# Swaps in an antibody Fv against an Acaryochloris glyoxalase-family protein

The target is a glyoxalase/bleomycin resistance protein/dioxygenase from Acaryochloris, possibly a single domain of it, and the binder is an antibody Fv. All structures and outcomes here are computed, not measured, and may be mistaken.

Target: MTSTPKESMAQNQFSGLSPILNVSSIPTSIDYYVNVLGFQKDWDWGDPPTFASVSRDDVCIFLCQGAQGQPGTWISIFVADVDALFIDYKAKGAKIRQAPTNFSWGMREMNIEDPDGHRLRVGSATNEPSDGVPLCED

Starting design: VH: EVKLVESGGGLVKPGGSLKLSCTASGIFMGLFVLSWVRQIPEKRLEWVASIQAFLENYYPDSVKGRFTISRDNVRNILYLQMSSLRSEDTALYYCARGTNFQYWGQGTLVTVSS VL: DIVMTQAAFSNPVTLGTSASISCRSTKSVVDELGINNLYWYLQKPGQSPQLLIYQLSYRASGVPDRFSSSGSGTDFTLRISRVEAEDVGVYYCAQNRDDIRTFGGGTKLEIK

Structure prediction before any mutation:
């Protein structure tokens, strides 16, 4: 007993996500994500480049020159130890909008800004009570 | 958890051909750079091919023109087609995921011998 | 191609002491973007290689902080503080400048 449409629906499991960030300069963004945020440059496309990929562990981010989104996009990233990462990012000159803070939804998060105003909410799970500080939106 | 499993190795005569496969459980491989790396019997590691979504595949001169990396995105399978095999191609062949080779399979042995 | 050179053996070390493994390249591994395209891998006996260090100084996830790496554009050192029995294996440096990857010959770490 076979049903091609049902098998196709069962095979439609979502298996990944890669945000595409609108950036003003591919080389500038690669420099920041690689040298400040510890991502690996995977590839770029075009001469001069207009599209690129950076990744760290299972997180992959695409960068697109002036298109496929708007500046100031927010993404959320889960890490094992946000406090250890904060120490490293601060030492490397990351633009930190909010230091690691306990929030009421069970996460300890920091807020990082990239050269185009994109925000990375980087967090680890916590059982500690909220610090009573609002999320930094600007 | 990422798991990579190679298959298709075996004994082949010089001048012969062999096609290796690598499967990954639970992930879409197309977001990542995928590579083949071989380990020559005296423990040397040698990169032999890489593939990514939008760019030409990469090969070192030692295998260029003889080896072809490809993938089946529907089945989530990475391939290495090897042709014009030589005795110096004898090695354990690993697949690897990521530009930094963060994840490796256990390898499949290819032996090229008369 | 950029040739990576390592000695085949390190000096044997006593457990709990520090070890250093050297690697040299024939050309700078630093690209136009200032990225250090240097990597370290460990292959424990009977296992596949595992990533230790990427882009000269970043530890891969799960790698303890007793592993560190430093260097210039052509001379590199992996340091292991407080060597443990599980650190036995062959350490490879590698480079990925210009999309052509090459590995060093590997350095075997031995415990006294």
């Amino acid at each position: 007993m076979t049903s091609t449409p049902k098998e196709s629906m069962a095979q439609n499991q979502f298996s990944g996500l890669s945000p595409i960030l609108n950036v003003s300069s591919i080389p500038t963004s690669i420099d920041y994500y690689v040298n400040v945020l510890g991502f690996q440059k995977d590839w770029d496309w075009g001469d001069p480049p207009t599209f690129a990929s950076v990744s760290r562990d299972d997180v992959c981010i695409f960068l697109c020159q002036g298109a496929q989104g708007q500046p100031g996009t927010w993404i959320s990233i889960f890490v094992a130890d946000v406090d250890a990462l904060f120490i490293d990012y601060k030492a490397k000159g990351a633009k930190i909008r909010q230091a690691p803070t306990n929030f009421s939804w069970g996460m300890r998060e920091m807020n990082i800004e990239d050269p185009d105003g994109h925000r990375l909410r980087v967090g680890s799970a916590t059982n500690e009570p909220s610090d009573g500080v609002p999320l930094c939106e600007d | 958890e990422v798991k990579l499993v190679e298959s298709g190795g075996g004994l082949v005569k010089p001048g012969g051909s062999l096609k290796l496969s690598c499967t990954a459980s639970g992930i879409f491989m197309g977001l990542f750079v995928l590579s083949w790396v071989r380990q020559i019997p005296e423990k040397r590691l040698e990169w032999v091919a890489s593939i990514q979504a939008f760019l030409e595949n990469y090969y070192p001169d030692s295998v260029k023109g003889r080896f072809t990396i490809s993938r089946d995105n529907v089945r989530n399978i990475l391939y290495l087609q090897m042709s014009s095999l030589r005795s110096e191609d004898t090695a354990l062949y690993y697949c690897a995921r990521g530009t930094n080779f963060q994840y490796w399979g256990q390898g499949t042995l290819v032996t090229v011998s008369s | 191609d950029i040739v990576m050179t390592q000695a085949a053996f390190s000096n044997p070390v006593t457990l709990g002491t520090s070890a250093s493994i050297s690697c040299r390249s024939t050309k700078s591994v630093v690209d136009e973007l200032g990225i250090n395209n240097l990597y370290w891998y460990l292959q424990k006996p009977g296992q596949s290689p595992q990533l230790l260090i990427y882009q000269l100084s970043y530890r891969a996830s799960g790698v303890p902080d007793r592993f560190s790496s430093s260097g210039s554009g052509t001379d590199f050192t992996l340091r292991i503080s407080r060597v443990e029995a599980e650190d036995v294996g062959v350490y490879y440096c590698a480079q990925n400048r210009d999309d052509i990857r090459t590995f060093g010959g590997g350095t075997k770490l031995e415990i006294k």

H: and L: mark the binder's heavy and light chains, and unprefixed residues belong to the target. Numbering runs sequentially along each chain.

The starting design sits across the target's strands and neighbouring loops. CDR-H1 reaches D58 and F62, while CDR-H2 lies against W43 and W45. CDR-H3 meets Q40, D42 and the acidic loop pair D57 and D58, with H:R97 salt-bridged to D58. CDR-L1 covers the helical residues P27, I30 and V34, and the region around CDR-L2 hydrogen-bonds along G38 to Q40.

Each mutant is built on and compared with the working design, the best one so far.

## L:I35M

L:I35, in CDR-L1, rests against V34 and K41. With methionine there, the design is less likely to bind, by the model. No reliable pose emerges, so contacts cannot explain the loss. A longer, more flexible chain may fit this spot less well than a compact, branched one.

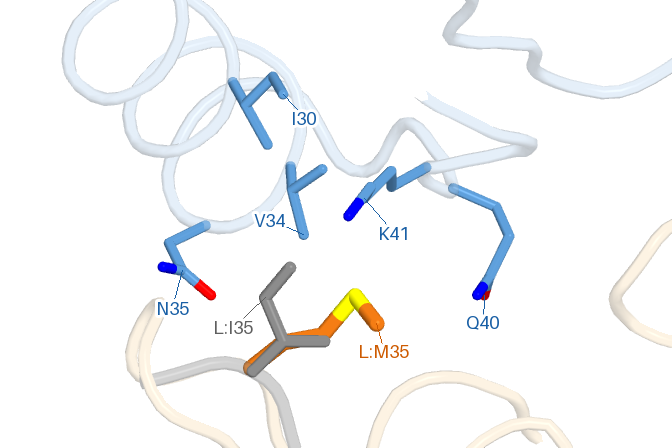
L:I35M near V34 and K41, with the old side chain gray, the new one orange and target residues blue. In every panel, a dashed line is a polar contact in that particular model; some don't hold up in repeat predictions, and the text doesn't count them.

## H:G98N

H:G98, in CDR-H3, has no lasting contact with the target. The model rates the asparagine mutant far more likely to bind, and it becomes the working design. H:N98 hydrogen-bonds to the backbone of D57, and H:F32 gains contact with C60. The amide probably anchors the loop where glycine offers no side chain, and giving up glycine's flexibility may also help.

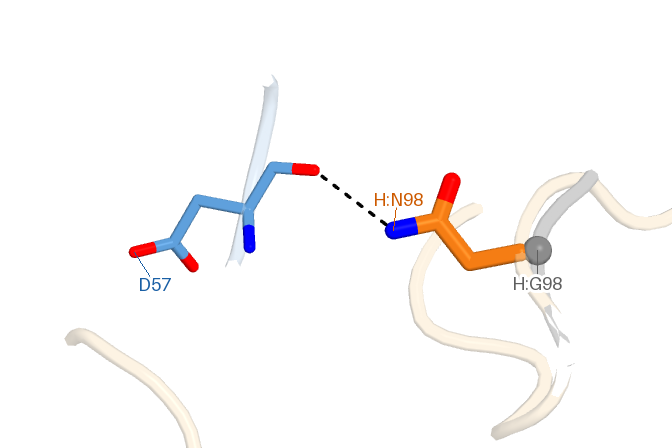
H:G98N beside D57.

## H:T99I

H:T99, in CDR-H3, lies against Q40 and D42 and hydrogen-bonds to D42. Isoleucine makes predicted binding far less likely. It touches the same residues but cannot form the hydrogen bond. H:V33 and H:N100 pick up contacts, while others go, including the bond from L:Q55 to the F39 backbone. The likely cost is a hydrocarbon covering the D42 carboxylate where it had a polar partner.

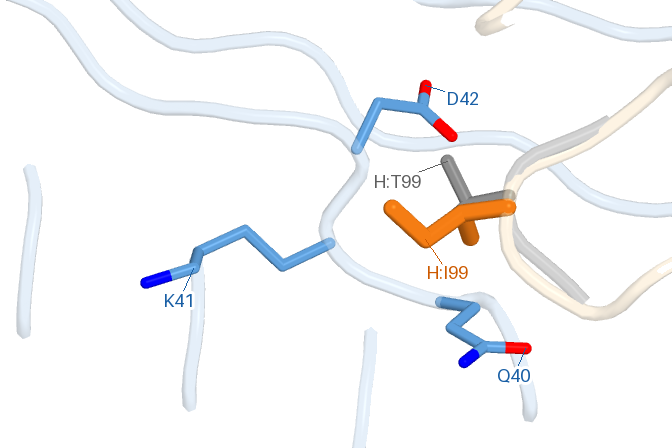
H:T99I beside Q40, K41 and D42.

## L:L33K

L:L33, in CDR-L1, makes nonpolar contact with P27 and I30. The lysine mutant is less likely to bind, by the model. It forms a salt bridge with D44, but sits near the positive K41 and gives up the helix contacts, and H:L31 leaves F62. The salt bridge apparently does not repay the repulsion and lost packing.

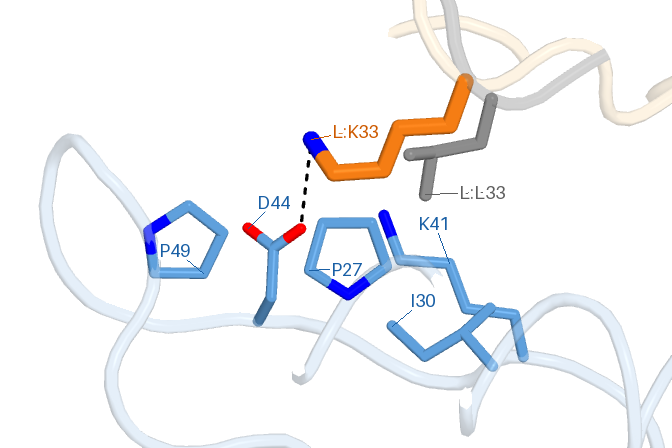
L:L33K among P27, I30, K41 and D44.

## H:Y103F

H:Y103, at the end of CDR-H3, hydrogen-bonds to D58. Phenylalanine leaves the modelled chance of binding about the same, and the working design keeps tyrosine. The new ring only grazes D57 and D58, and CDR-H1 loses contact with S18 and C60. The hydroxyl's bond seems to contribute little.

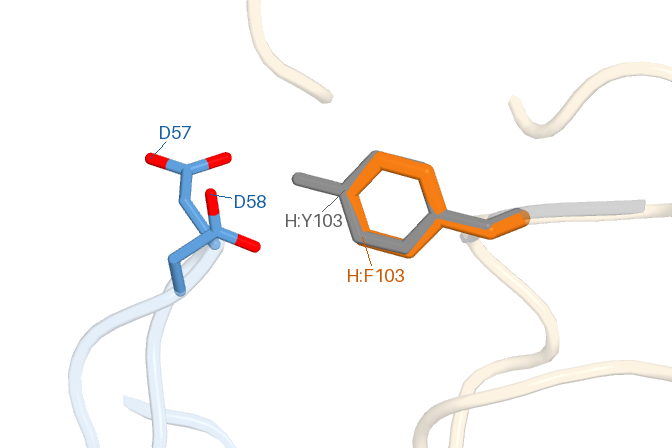
H:Y103F beside D57 and D58.

## H:Y103G

This swap removes the whole side chain of H:Y103, the hydrogen-bond partner of D58. By the model, binding becomes less likely. Glycine holds no contact with the target. Since phenylalanine is tolerated without the bond, the loss probably comes from missing bulk or a looser backbone at the base of the loop.

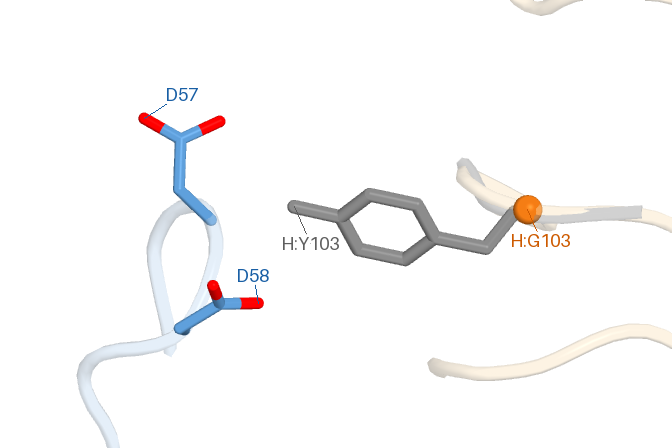
H:Y103G beside D57 and D58.

## H:I27L + H:F32M + L:Y54N

In CDR-H1, H:I27 touches D58, and H:F32 touches D58 and C60. The framework residue L:Y54 hydrogen-bonds to R56 and the G38 backbone. The model finds this mutant less likely to bind. H:L27 only brushes D58, H:M32 keeps D58 but not C60, and L:N54 loses the tyrosine's bonds. Contacts elsewhere shift both ways. Thinner contact at the swapped positions is a plausible cause, though no one swap can be blamed.

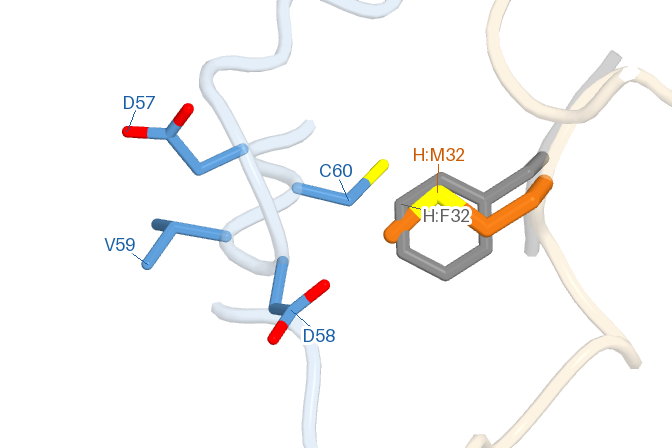
H:F32M near D57, D58 and C60.

## L:Y54R

Here L:Y54, bonded to R56 and the G38 backbone, changes alone. Arginine lowers the predicted likelihood of binding. It keeps the G38 bond but brings a positive charge close to R56, while H:L31 slips off S18 and F62 and L:I35 off K41. Repulsion between the arginines may be nudging the Fv out of place.

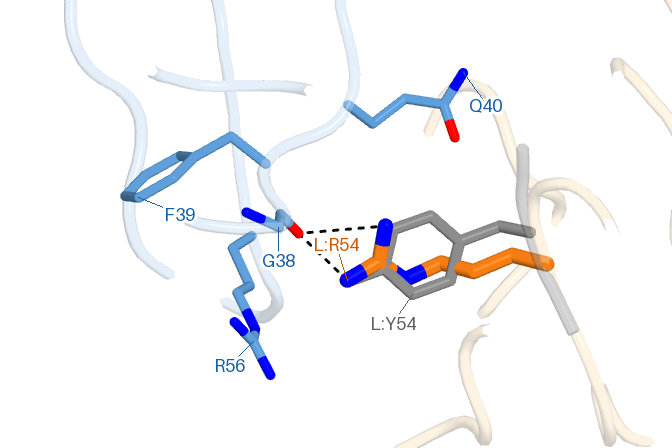
L:Y54R near G38, Q40 and R56.

## L:I35V

Valine trims a carbon from L:I35, which contacts V34 and K41. The mutant is about as likely to bind, by the model, and isoleucine stays. L:V35 holds K41 but no longer reaches V34. L:Y58 gains N35, and H:F32 loses C60. Set beside methionine, this suggests that a compact, branched shape matters more than reach.

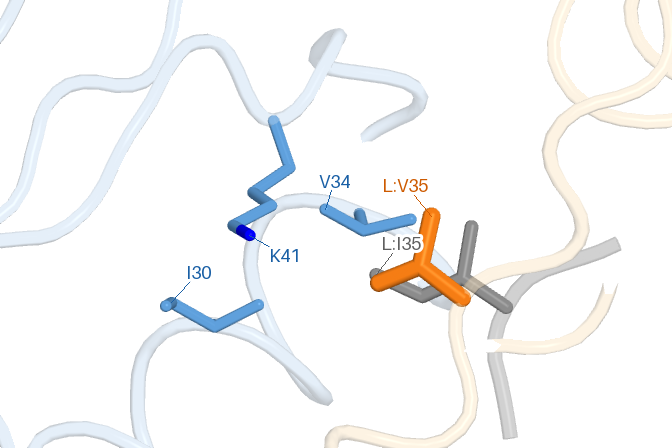
L:I35V near I30, V34 and K41.

## H:F32I + H:R97Y + H:N100D

H:F32 lies against D58 and C60, H:R97 forms the salt bridge with D58, and H:N100 just reaches Q40. Together these swaps leave the design far less likely to bind, by the model, which cannot place it with confidence. Removing a positive charge and adding a negative one probably suits this acidic surface poorly, but the lost aromatic ring at H:32 could also matter.

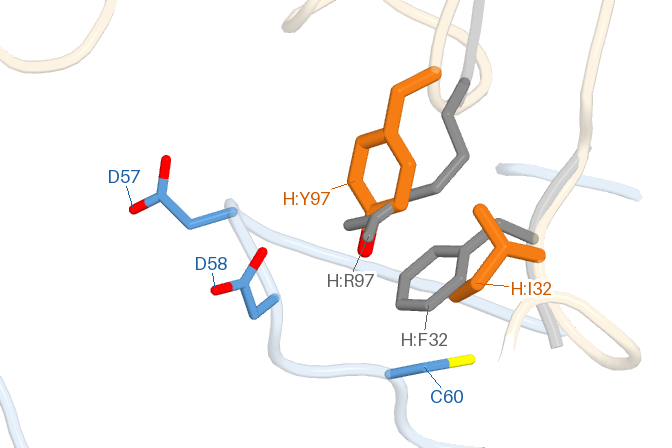
H:F32I + H:R97Y near D57, D58 and C60.

## H:L55M + L:I35T + L:Y54L

H:L55, in CDR-H2, sits against W43 and W45. L:I35 meets V34 and K41, and L:Y54 bonds to G38 and R56. The predicted chance of binding falls sharply, and there is no dependable pose to inspect. Threonine puts a hydroxyl at a largely nonpolar contact, and leucine cannot make tyrosine's side-chain bonds. Either could contribute, as could the more flexible methionine.

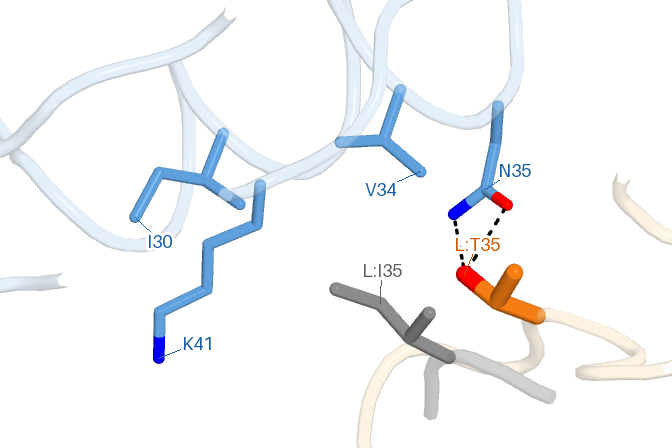
L:I35T near I30, V34 and K41.

## H:F32L + H:A53T + L:I35F

H:F32 contacts D58 and C60, H:A53 in CDR-H2 touches W43, and L:I35 contacts V34 and K41. This combination is far less likely to bind, by the model, and yields no trustworthy pose. Larger side chains at H:53 and L:35 may crowd the target, while leucine may underfill the space at H:32. Their effects cannot be separated.

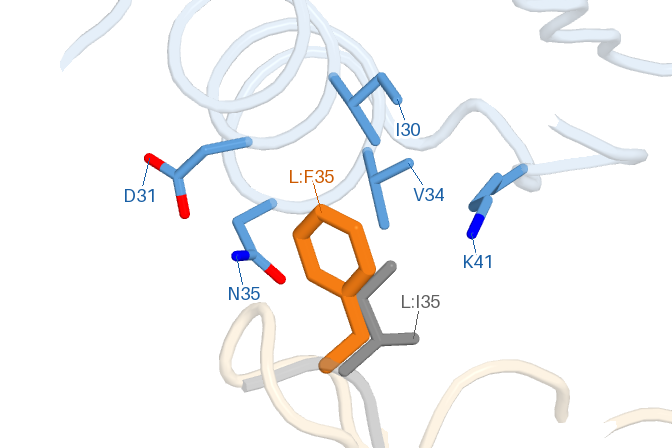
L:I35F near I30, V34 and K41.

## H:I27K + H:F28H + H:Y103K

H:I27 touches D58, H:F28 in CDR-H1 makes a backbone-to-backbone hydrogen bond with S15, and H:Y103 bonds to D58. The model sees essentially no change in the likelihood of binding, and the swaps are not kept. H:K27 still touches D58, and H:H28 lies against S15 and bonds to its backbone. H:K103 has no stable contact, and H:F32 loses C60. Neither lysine forms a salt bridge. These positions appear tolerant, although gains and losses could be cancelling.

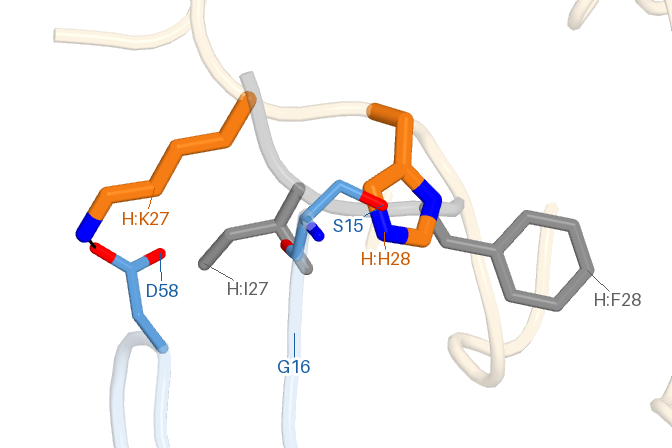
H:I27K + H:F28H near S15 and D58.

## H:T99N + L:L33F + L:Y58T

H:T99 touches Q40 and bonds to D42, L:L33 covers P27 and I30, and L:Y58 in CDR-L2 rests on G38 and K92. The mutant is more likely to bind, by the model, and becomes the working design with all three swaps.

H:N99 stays against Q40 and D42 and hydrogen-bonds to the backbone of K41 and D42. L:F33 keeps the helix contacts and extends to K41, D44 and P49, while L:T58 retains only G38. H:N100 and L:Y54 settle against Q40, and L:Y54 loses its bond to R56. The amide's pairing with the strand and the ring's broader coverage are both plausible sources of the gain, but neither is isolated here.

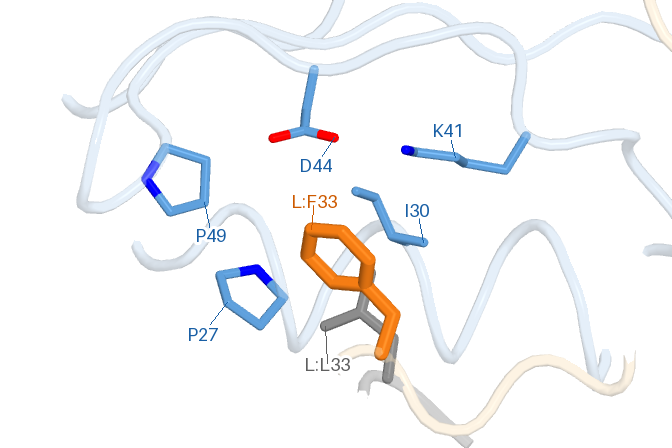
L:L33F among P27, I30, K41, D44 and P49.

## H:L31F + H:N98F + H:Y103H

H:L31, in CDR-H1, now only skims L17, S18, C60 and F62. H:N98 bonds to the D57 backbone, and H:Y103 to D58. Binding is predicted to be less likely with these swaps. H:F31 meets F62 and bonds to W43 through its own backbone, but H:F98 trades the D57 bond for contact with Q40, and H:H103 makes no persistent contact. H:R97 also loses its bond to the D57 backbone, H:F32 leaves D58, and H:F28 loses its bond to S15. A looser hold on the acidic loop is the likeliest explanation, given what H:N98 adds on its own.

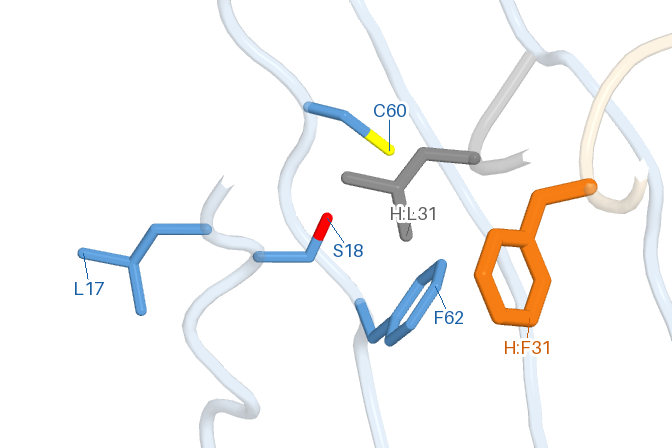
H:L31F near L17, S18, C60 and F62.

## H:F28Q + H:N99D + L:Y54I

H:F28 rests on S15 and pairs with its backbone. H:N99 touches Q40 and bonds to the backbone of K41 and D42, and L:Y54 bonds to G38 and touches Q40. By the model, this mutant is far less likely to bind, with no settled pose. Aspartate lacks the amide's hydrogen-bond donor and would put a negative charge beside D42. That makes it a suspect, though two aromatic rings are lost at the same time.

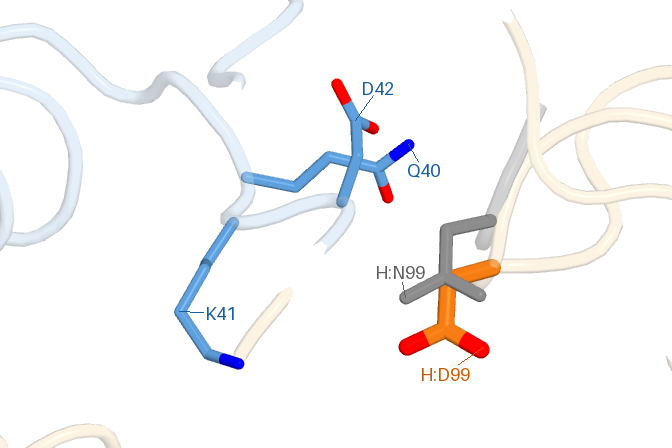
H:N99D beside Q40, K41 and D42.

## L:F33H

L:F33 spans P27, I30, K41, D44 and P49. Histidine makes the design less likely to bind, by the model. It hydrogen-bonds to D44 but keeps only I30 of the other contacts. As with lysine, a polar link to D44 does not seem to replace nonpolar coverage.

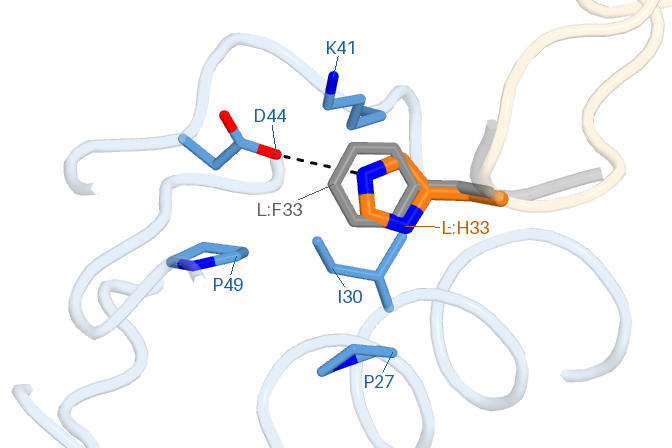
L:F33H among P27, I30, K41, D44 and P49.

## The resulting design

The best design overall carries H:G98N + H:T99N + L:L33F + L:Y58T. The model rates it far more likely to bind than the starting design and is confident of its interface.

Final design: VH: EVKLVESGGGLVKPGGSLKLSCTASGIFMGLFVLSWVRQIPEKRLEWVASIQAFLENYYPDSVKGRFTISRDNVRNILYLQMSSLRSEDTALYYCARNNNFQYWGQGTLVTVSS VL: DIVMTQAAFSNPVTLGTSASISCRSTKSVVDEFGINNLYWYLQKPGQSPQLLIYQLSTRASGVPDRFSSSGSGTDFTLRISRVEAEDVGVYYCAQNRDDIRTFGGGTKLEIK

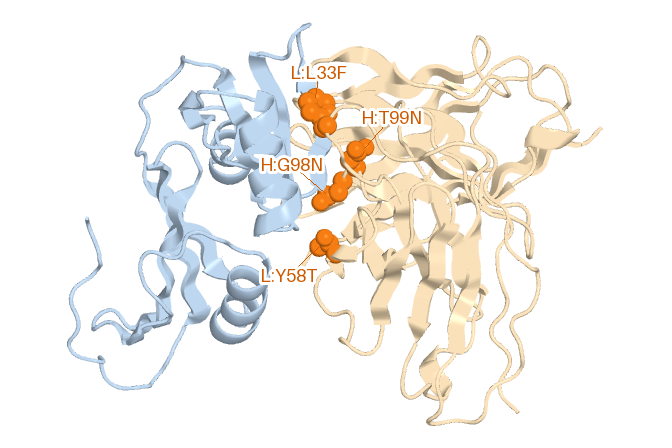
The whole final complex, with the target pale blue, the binder pale orange and side chains that differ from the start as orange spheres.

## What this target wants from a binder

The predictions favor a polar CDR-H3 that hydrogen-bonds to the target's backbone. Asparagine at H:98, bonded to D57, has the clearest support. H:99 appears to need a neutral hydrogen-bond donor facing K41 and D42, such as threonine or asparagine, and isoleucine fares very poorly there. The H:R97 salt bridge to D58 is worth keeping and added acids in this loop are best avoided, although the evidence for both comes from combined swaps.

Against the helix, the predictions favor nonpolar side chains: phenylalanine at L:33, and isoleucine or valine at L:35 rather than methionine. Trading the packing at L:33 for a bond to D44 is disfavored, as is positive charge at L:33 beside K41 or at L:54 beside R56.

Every mutant that replaces L:Y54 or H:F32 is predicted to do worse, though only L:Y54R is tested alone. L:Y39 and L:Q55 bond to Q40, and CDR-H2 covers W43 and W45, but their individual importance is untested. H:103 can lose its hydrogen bond but seems to need a side chain, and H:27 and H:28 may leave room for variation.